# Side-chain swaps in a nanobody against a Sphingomonas Rho N-terminal domain protein

The surface this nanobody covered was mostly helical, with charged side chains lying beside a small hydrophobic patch. It belongs to a Rho termination factor N-terminal domain-containing protein from Sphingomonas. Every structure and every effect on binding described here was computed, and none was measured.

Target sequence: MKKIYLIGAAMVGTKLRYPSDGVIETSPEQADDLVKAGLARVDDLDSLKVDELRAIALAESVSVGPAVLKDDLIAAIRARRQNKA

Starting nanobody: QVQLQESGGGLVQAGGSLRLSCVASGRTFGLGIHVWFRQAPGKERKFVAAIAGRLLIYAESVKGRFTISRDNAKNTVHLQMNSLKPEDTAVYYCHSIDGDTLAEYWGKGTQVTVSS

Computed backbone of the complex, before any changes:
């Protein structure tokens, strides 16, 4: 299973899914197909270091405090992505 | 104390290239976060690119045209800008965050002007 987030509405398996659904777990093959189609991006946040997560937060305009824990930083990024709709 | 200085800006025709440099003086950066932002007249400052460890991040508007890189031996971060467009016209700022202390540093900016 691979974690992704949607850019727009897309069929995942037999269900129409939306960015507001948040993180979606699907087969590696389907995740790759959706990413190649420009409909999804990989969510690999759990595997990243704090500095990498802060860089992503900066890139995605996510406001975080200076004493944020890794899990809080990941949650903030995911929340921003989910609410972009 | 770390100070950042940008260089390499200027006037260039559309389709041209520029290479920006950001040199740190004082202590070595280490494996922190290094970012380029830009600010066009009358607009908010916007993210351009970042390097953090091995992670490279680009704004969608510059992906495939700009390349961020780091030369640790010279305490320098570069932004190679190719296929420049008039909408790339802005003051480009170097920004760094120390990986250990989280101290933030900004350069004074370098003007890039792309004529059509």
């Amino acid at each position: 299973m691979k974690k992704i987030y949607l850019i727009g509405a897309a069929m995942v398996g037999t269900k129409l899914r939306y960015p507001s659904d948040g993180v979606i777990e699907t087969s590696p093959e389907q995740a790759d197909d959706l990413v190649k189609a420009g409909l999804a991006r990989v969510d690999d946040l759990d595997s990243l270091k704090v500095d990498e997560l802060r860089a992503i937060a900066l890139a995605e305009s996510v406001s975080v405090g200076p004493a944020v824990l890794k899990d809080d930083l990941i949650a903030a990024i995911r929340a921003r992505r989910q609410n972009k709709a | 104390q770390v100070q950042l200085q940008e260089s390499g800006g200027g006037l260039v025709q559309a389709g041209g290239s520029l290479r920006l440099s950001c040199v740190a003086s004082g202590r070595t950066f280490g494996l922190g976060i290094h970012v380029w932002f830009r600010q066009a007249p009358g607009k908010e400052r916007k993210f351009v690119a970042a390097i953090a460890g091995r992670l490279l991040i680009y704004a969608e508007s510059v992906k495939g045209r700009f390349t961020i890189s780091r030369d640790n031996a010279k305490n320098t971060v570069h932004l190679q800008m190719n296929s420049l467009k008039p909408e790339d016209t802005a003051v480009y700022y170097c920004h760094s965050i120390d990986g250990d202390t989280l101290a933030e540093y900004w350069g004074k900016g370098t003007q890039v002007t792309v004529s059509s």

Numbering runs sequentially along each chain and follows no antibody scheme. In the starting model, the binder's Ile33 (CDR1) lay against target Asp51, Arg54 and Ala55, and its framework Phe47 met target Ala59. From CDR2, Ala52 touched target Asp51 and Glu52, Leu55 touched target Glu52 and Ile56, and Ile57 covered target Ala55 and Ile56. Leu102 (CDR3) rested on target Arg54 and Pro66. All swaps were made in the binder.

## Round 1: Ile57Trp + Leu102Tyr

The prediction for Ile57Trp + Leu102Tyr was much poorer binding than the starting design. Both swaps replaced aliphatic contact residues with aromatics, and the binder could no longer be placed reliably. The rings may have been too bulky, over target Ala55 and Ile56 or beside target Arg54 and Pro66.

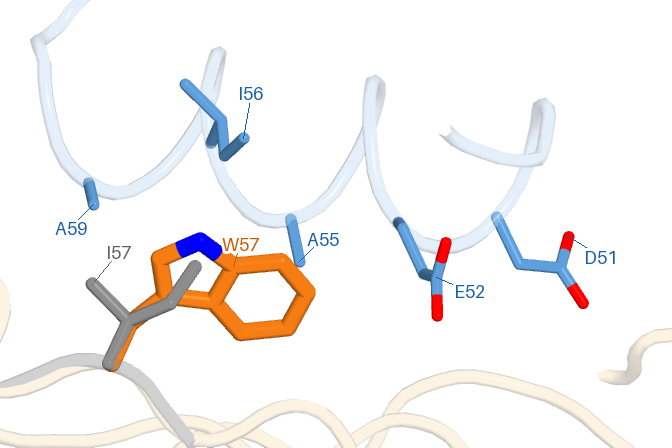
Ile57Trp overlaid on the earlier pose, with the old side chain gray, the new one orange and target residues, including Ala55, Ile56 and Ala59, blue. Here and below, any dashes link polar atoms that lie close in one sampled model; the description keeps to bonds found in a majority of the models.

## Round 2: Ala52Tyr + Gly99Lys

Modelled binding after Ala52Tyr + Gly99Lys was far weaker. Gly99 in CDR3 had grazed target Asp51, so a lysine there could in principle have paired with the acid, but no dependable pose emerged. Tyrosine possibly overfilled the alanine's space against target Asp51 and Glu52.

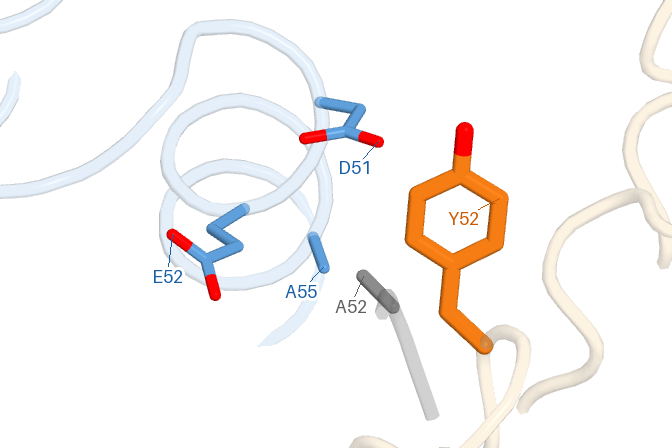
Ala52Tyr with target Asp51, Glu52 and Ala55.

## Round 3: Phe29Ser + Arg54Gly

Introducing Phe29Ser + Arg54Gly raised the predicted affinity, and this variant became the running best. Position 29 in CDR1 had no lasting target contact with either side chain, and position 54 in CDR2 only brushed target Glu52 before and after. The contacts did not explain the gain.

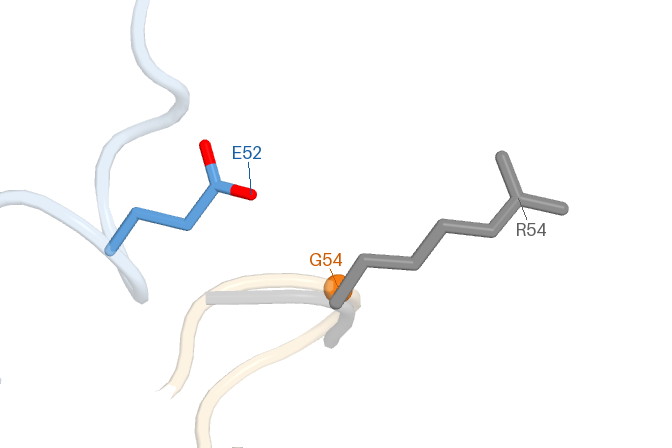
The binder's Arg54Gly beside target Glu52.

## Round 4: Ile57Met + Leu102Asp

Ile57Met + Leu102Asp appeared highly detrimental to predicted binding, and left the pose uncertain. In the running best, binder Ile57 spanned target Ala55, Ile56 and Ala59, which a flexible methionine might have covered less snugly. Aspartate offered a charge complementary to target Arg54, but gave up the leucine surface that had met that residue and target Pro66.

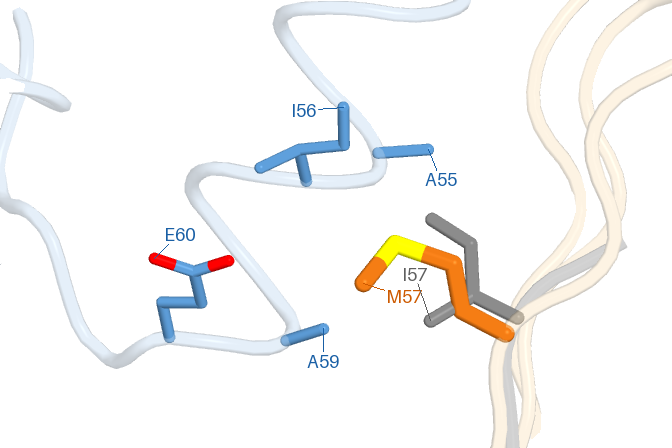
Ile57Met with target Ala55, Ile56, Ala59 and Glu60.

## Round 5: Ile33Glu + Ala52Lys

Ile33Glu + Ala52Lys seemed to hurt computed binding badly. Both original residues had pressed against target Asp51, and their replacements yielded no trustworthy complex. Opposite charges were available on target Arg54 and Glu52, but burying a charged group means stripping away its water, which may have cost more than pairing could repay.

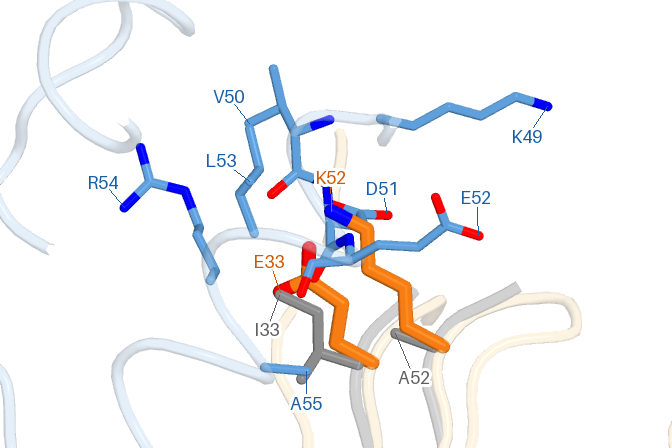
Ile33Glu + Ala52Lys overlaid on the earlier pose, near target Asp51, Glu52, Arg54 and Ala55.

## Round 6: Ile33Arg + Ala52Tyr

According to the prediction, Ile33Arg + Ala52Tyr likely diminished binding sharply. No settled arrangement replaced the old contacts with target Asp51, Glu52, Arg54 and Ala55. Crowding was a plausible cause, although tyrosine at binder position 52 again came with a second swap and could not be blamed alone.

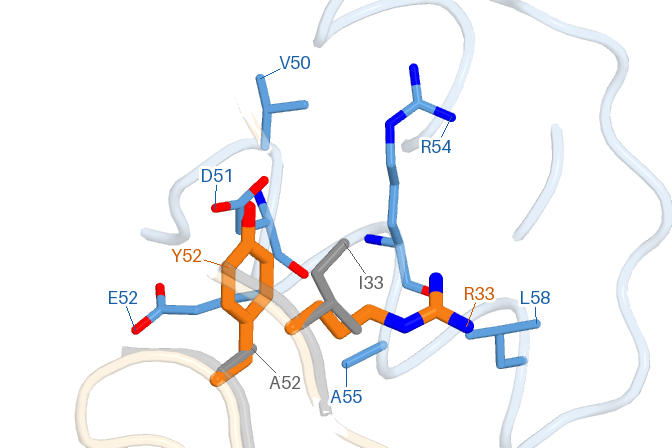
Ile33Arg + Ala52Tyr overlaid on the earlier pose, near target Asp51, Glu52, Arg54 and Ala55.

## Round 7: Gly32Leu + Leu102Arg

The calculation for Gly32Leu + Leu102Arg gave severely impaired binding, with no clear docking position. Gly32 in CDR1 had skimmed target Asp51, and leucine offered that acid no polar partner. Arginine at binder position 102 may also have been repelled by target Arg54, where the old leucine had rested.

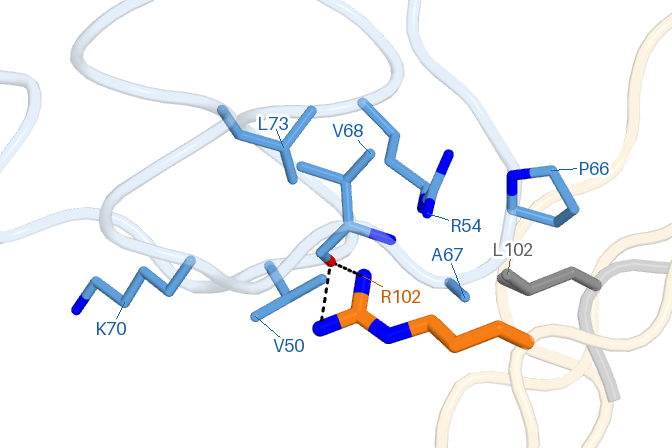
Leu102Arg with target residues including Arg54, Pro66 and Lys70.

## Round 8: Gly32Asp + Ala52Leu

Predicted binding after Gly32Asp + Ala52Leu was much weaker, and the new contacts could not be assigned. Judging from the old pose, aspartate would have brought a like charge toward target Asp51, while leucine would have needed more room than alanine against target Asp51 and Glu52.

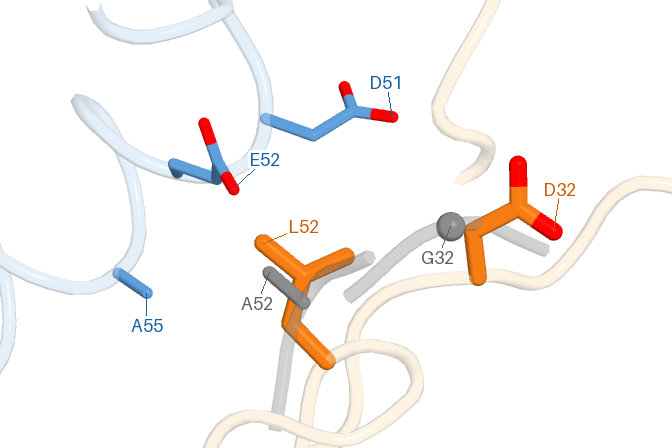
Gly32Asp + Ala52Leu with target Asp51, Glu52 and Ala55.

## Round 9: Ala50Phe + Ile57Phe

Introducing Ala50Phe + Ile57Phe greatly lowered the expected affinity. Ala50 in CDR2 had lightly touched target Ala55, which binder Ile57 also covered. The variant had no convincing pose, perhaps because two rings aimed at the same stretch of helix held the surfaces apart.

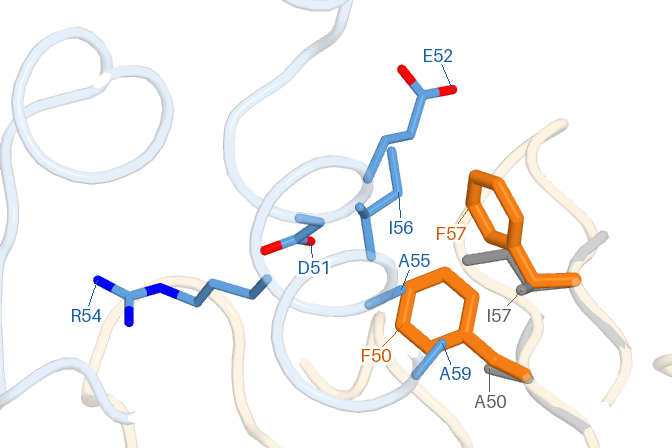
Ala50Phe + Ile57Phe overlaid on the earlier pose, near target Ala55, Ile56 and Ala59.

## Round 10: Ser29Phe + Leu56Ile

Ser29Phe + Leu56Ile appeared detrimental to modelled binding. Neither binder position, 29 in CDR1 or 56 in CDR2, touched the target consistently before or after, so the contacts offered no explanation. The result fitted a preference for serine at 29, as did round 3, but neither round isolated that swap.

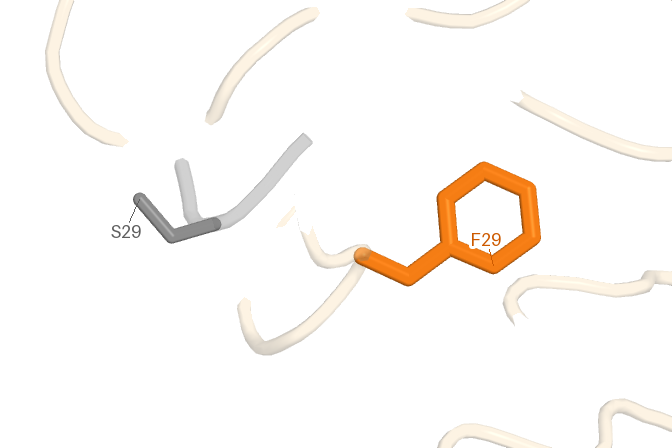
Ser29Phe with the old binder overlaid on the new pose and no target residue close enough to draw.

## Round 11: Gly32Glu + Ile33Pro

Gly32Glu + Ile33Pro seemed to hurt predicted binding. The glutamate lay against target Asp51, putting two negative charges close together. Proline kept the isoleucine's contact with target Ala55 but lost target Asp51 and Arg54. Elsewhere, binder Phe37 gained target Leu58, while binder Ile57 lost target Ala59 and binder Leu102 lost target Arg54. Repulsion and looser packing may both have contributed.

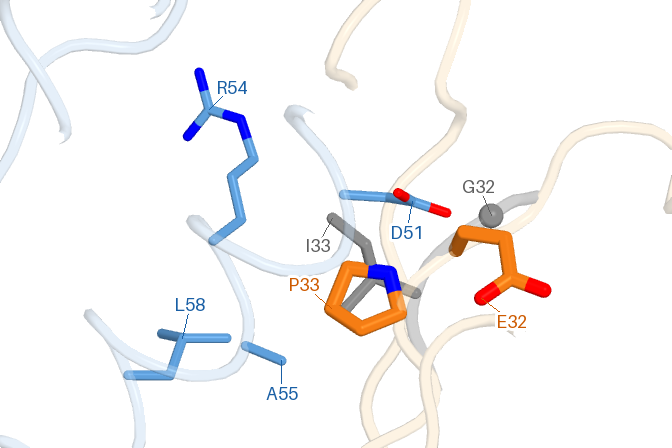
Gly32Glu + Ile33Pro with target Asp51, Arg54, Ala55 and Leu58.

## Round 12: Gly32Arg + Val35Leu

By the model's account, Gly32Arg + Val35Leu likely enhanced binding, and both swaps joined those from round 3 in the running best. Where glycine had hardly reached target Asp51, arginine lay along it and formed a salt bridge. Leucine, one carbon larger than valine, turned a glancing CDR1 contact with target Leu58 into proper packing.

Ile97 in CDR3 also gained contact with target Leu58, while binder Ala52 eased off target Asp51. Charge pairing, fuller hydrophobic coverage or both could have produced the gain.

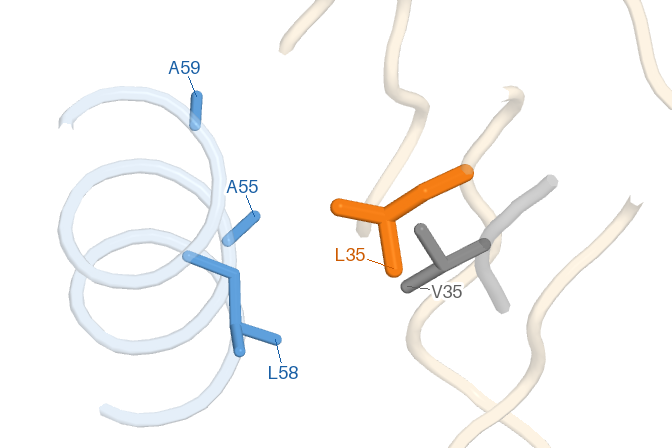
Val35Leu with target Ala55, Leu58 and Ala59.

## Round 13: Ile57Asp + Ile97Leu

The prediction for Ile57Asp + Ile97Leu was greatly impaired binding, in a different pose. Binder position 57 left target Ala55, Ile56 and Ala59 for a salt bridge with target Arg54, and position 97 moved from target Leu58 to target Glu52 and Ile56. A carboxylate probably suited the nonpolar patch poorly, and the new salt bridge did not rescue the design.

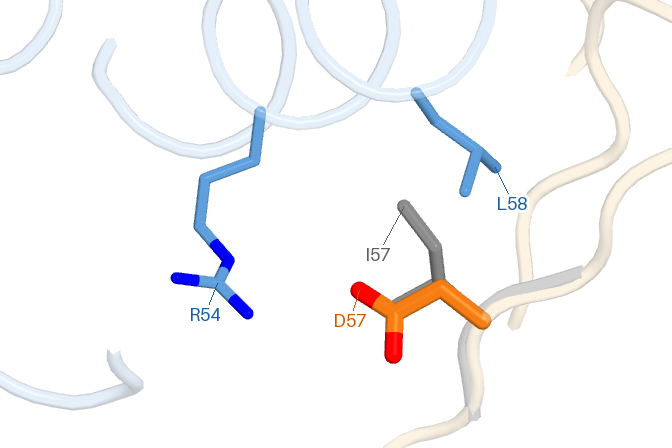
Ile57Asp with target Arg54 and Leu58, the old binder overlaid on the new pose.

## Round 14: Leu55Arg + Ile57Phe

Computed binding after Leu55Arg + Ile57Phe was far weaker. Arginine formed salt bridges with target Asp44 and Glu52 and touched target Leu48, but lost the leucine's contact with target Ile56. Phenylalanine kept target Ala55 and Ile56 while trading target Ala59 for Glu52, and binder Ala52 regained target Asp51. These attractive-looking contacts did not readily explain so large a drop, though the lost aliphatic packing may have mattered.

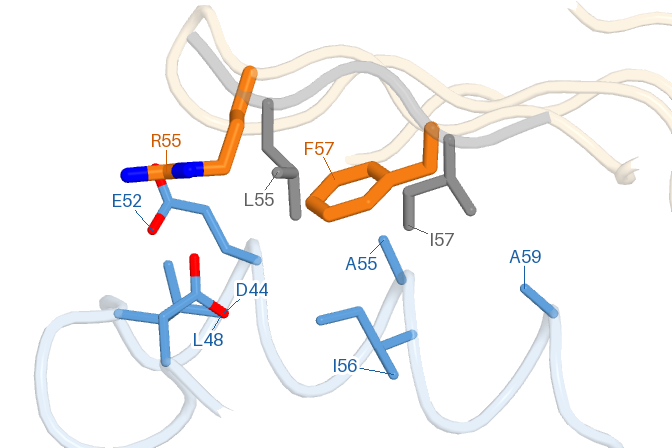
Leu55Arg + Ile57Phe with target Asp44, Leu48, Glu52, Ala55, Ile56 and Ala59.

## Round 15: Ala52Thr + Ile57Gln

Introducing Ala52Thr + Ile57Gln cut the predicted affinity steeply, and the pose changed. Threonine met target Leu39, whereas alanine had brushed target Asp51, Glu52 and Ala55. Glutamine lay against target Met11 and hydrogen-bonded to its backbone. The more polar pair presumably fitted the original helical site less well.

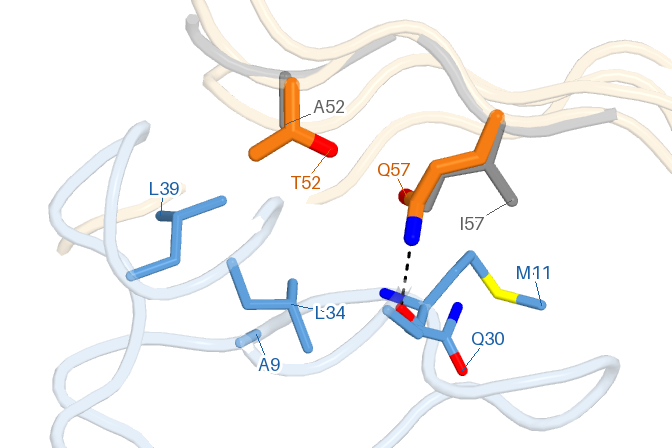
Ala52Thr + Ile57Gln near target Met11 and Leu39, the old binder overlaid on the new pose.

## Round 16: Ala52Phe + Ile97Val

Ala52Phe + Ile97Val appeared very damaging to modelled binding, and no reliable complex resulted. The ring may have crowded target Asp51, Glu52 and Ala55, while shortening binder Ile97 may have loosened its contact with target Leu58.

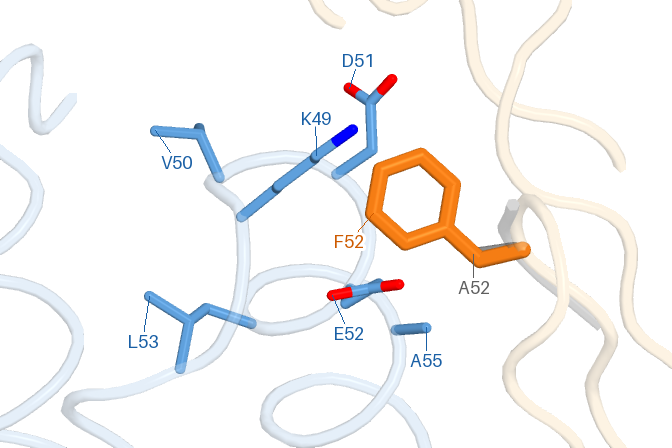
Ala52Phe overlaid on the earlier pose, near target Asp51, Glu52 and Ala55.

## The resulting design and what the target favored

The best design overall came from round 12 and carried Phe29Ser + Gly32Arg + Val35Leu + Arg54Gly. It was predicted to bind far better than the start, with a confidently modelled interface.

Final sequence: QVQLQESGGGLVQAGGSLRLSCVASGRTSGLRIHLWFRQAPGKERKFVAAIAGGLLIYAESVKGRFTISRDNAKNTVHLQMNSLKPEDTAVYYCHSIDGDTLAEYWGKGTQVTVSS

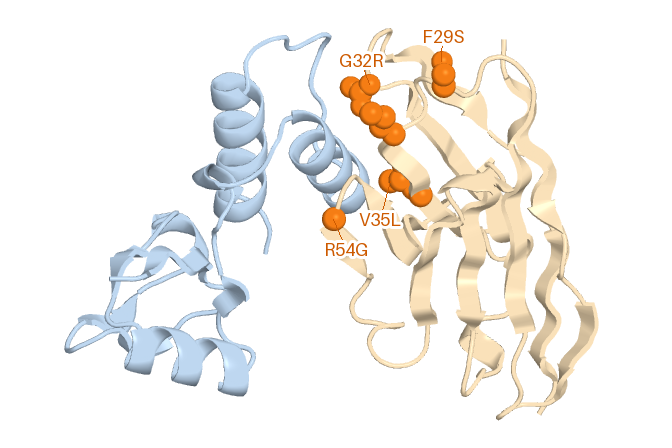
The whole final complex, with the target pale blue, the binder pale orange and the side chains that differ from the start as orange spheres.

The predictions favored a largely aliphatic binder face over the target helix. Binder Ile33 covered target Asp51, Arg54 and Ala55, binder Leu35 and Ile97 shared target Leu58, and binder Leu55 lay on target Glu52 and Ile56. Binder Ile57 spanned target Ala55, Ile56 and Ala59, with framework Phe47 also on Ala59, and binder Leu102 rested against target Arg54. Complementary charges completed the interface, pairing binder Arg32 with target Asp51 and the unchanged framework Glu60 with target Arg41.

Because swaps always came in pairs, preferences at single positions remained inferences. Still, every variant that enlarged binder Ala52 or replaced binder Ile33, Ile57 or Leu102 was predicted to bind worse, as were both with an acid at position 32. The predictions therefore favored keeping 52 small, 32 positive, and 33, 35, 55, 57, 97 and 102 branched and aliphatic. They argued against adding aromatic bulk to that face or trading its packing for polar contacts, even where new salt bridges formed.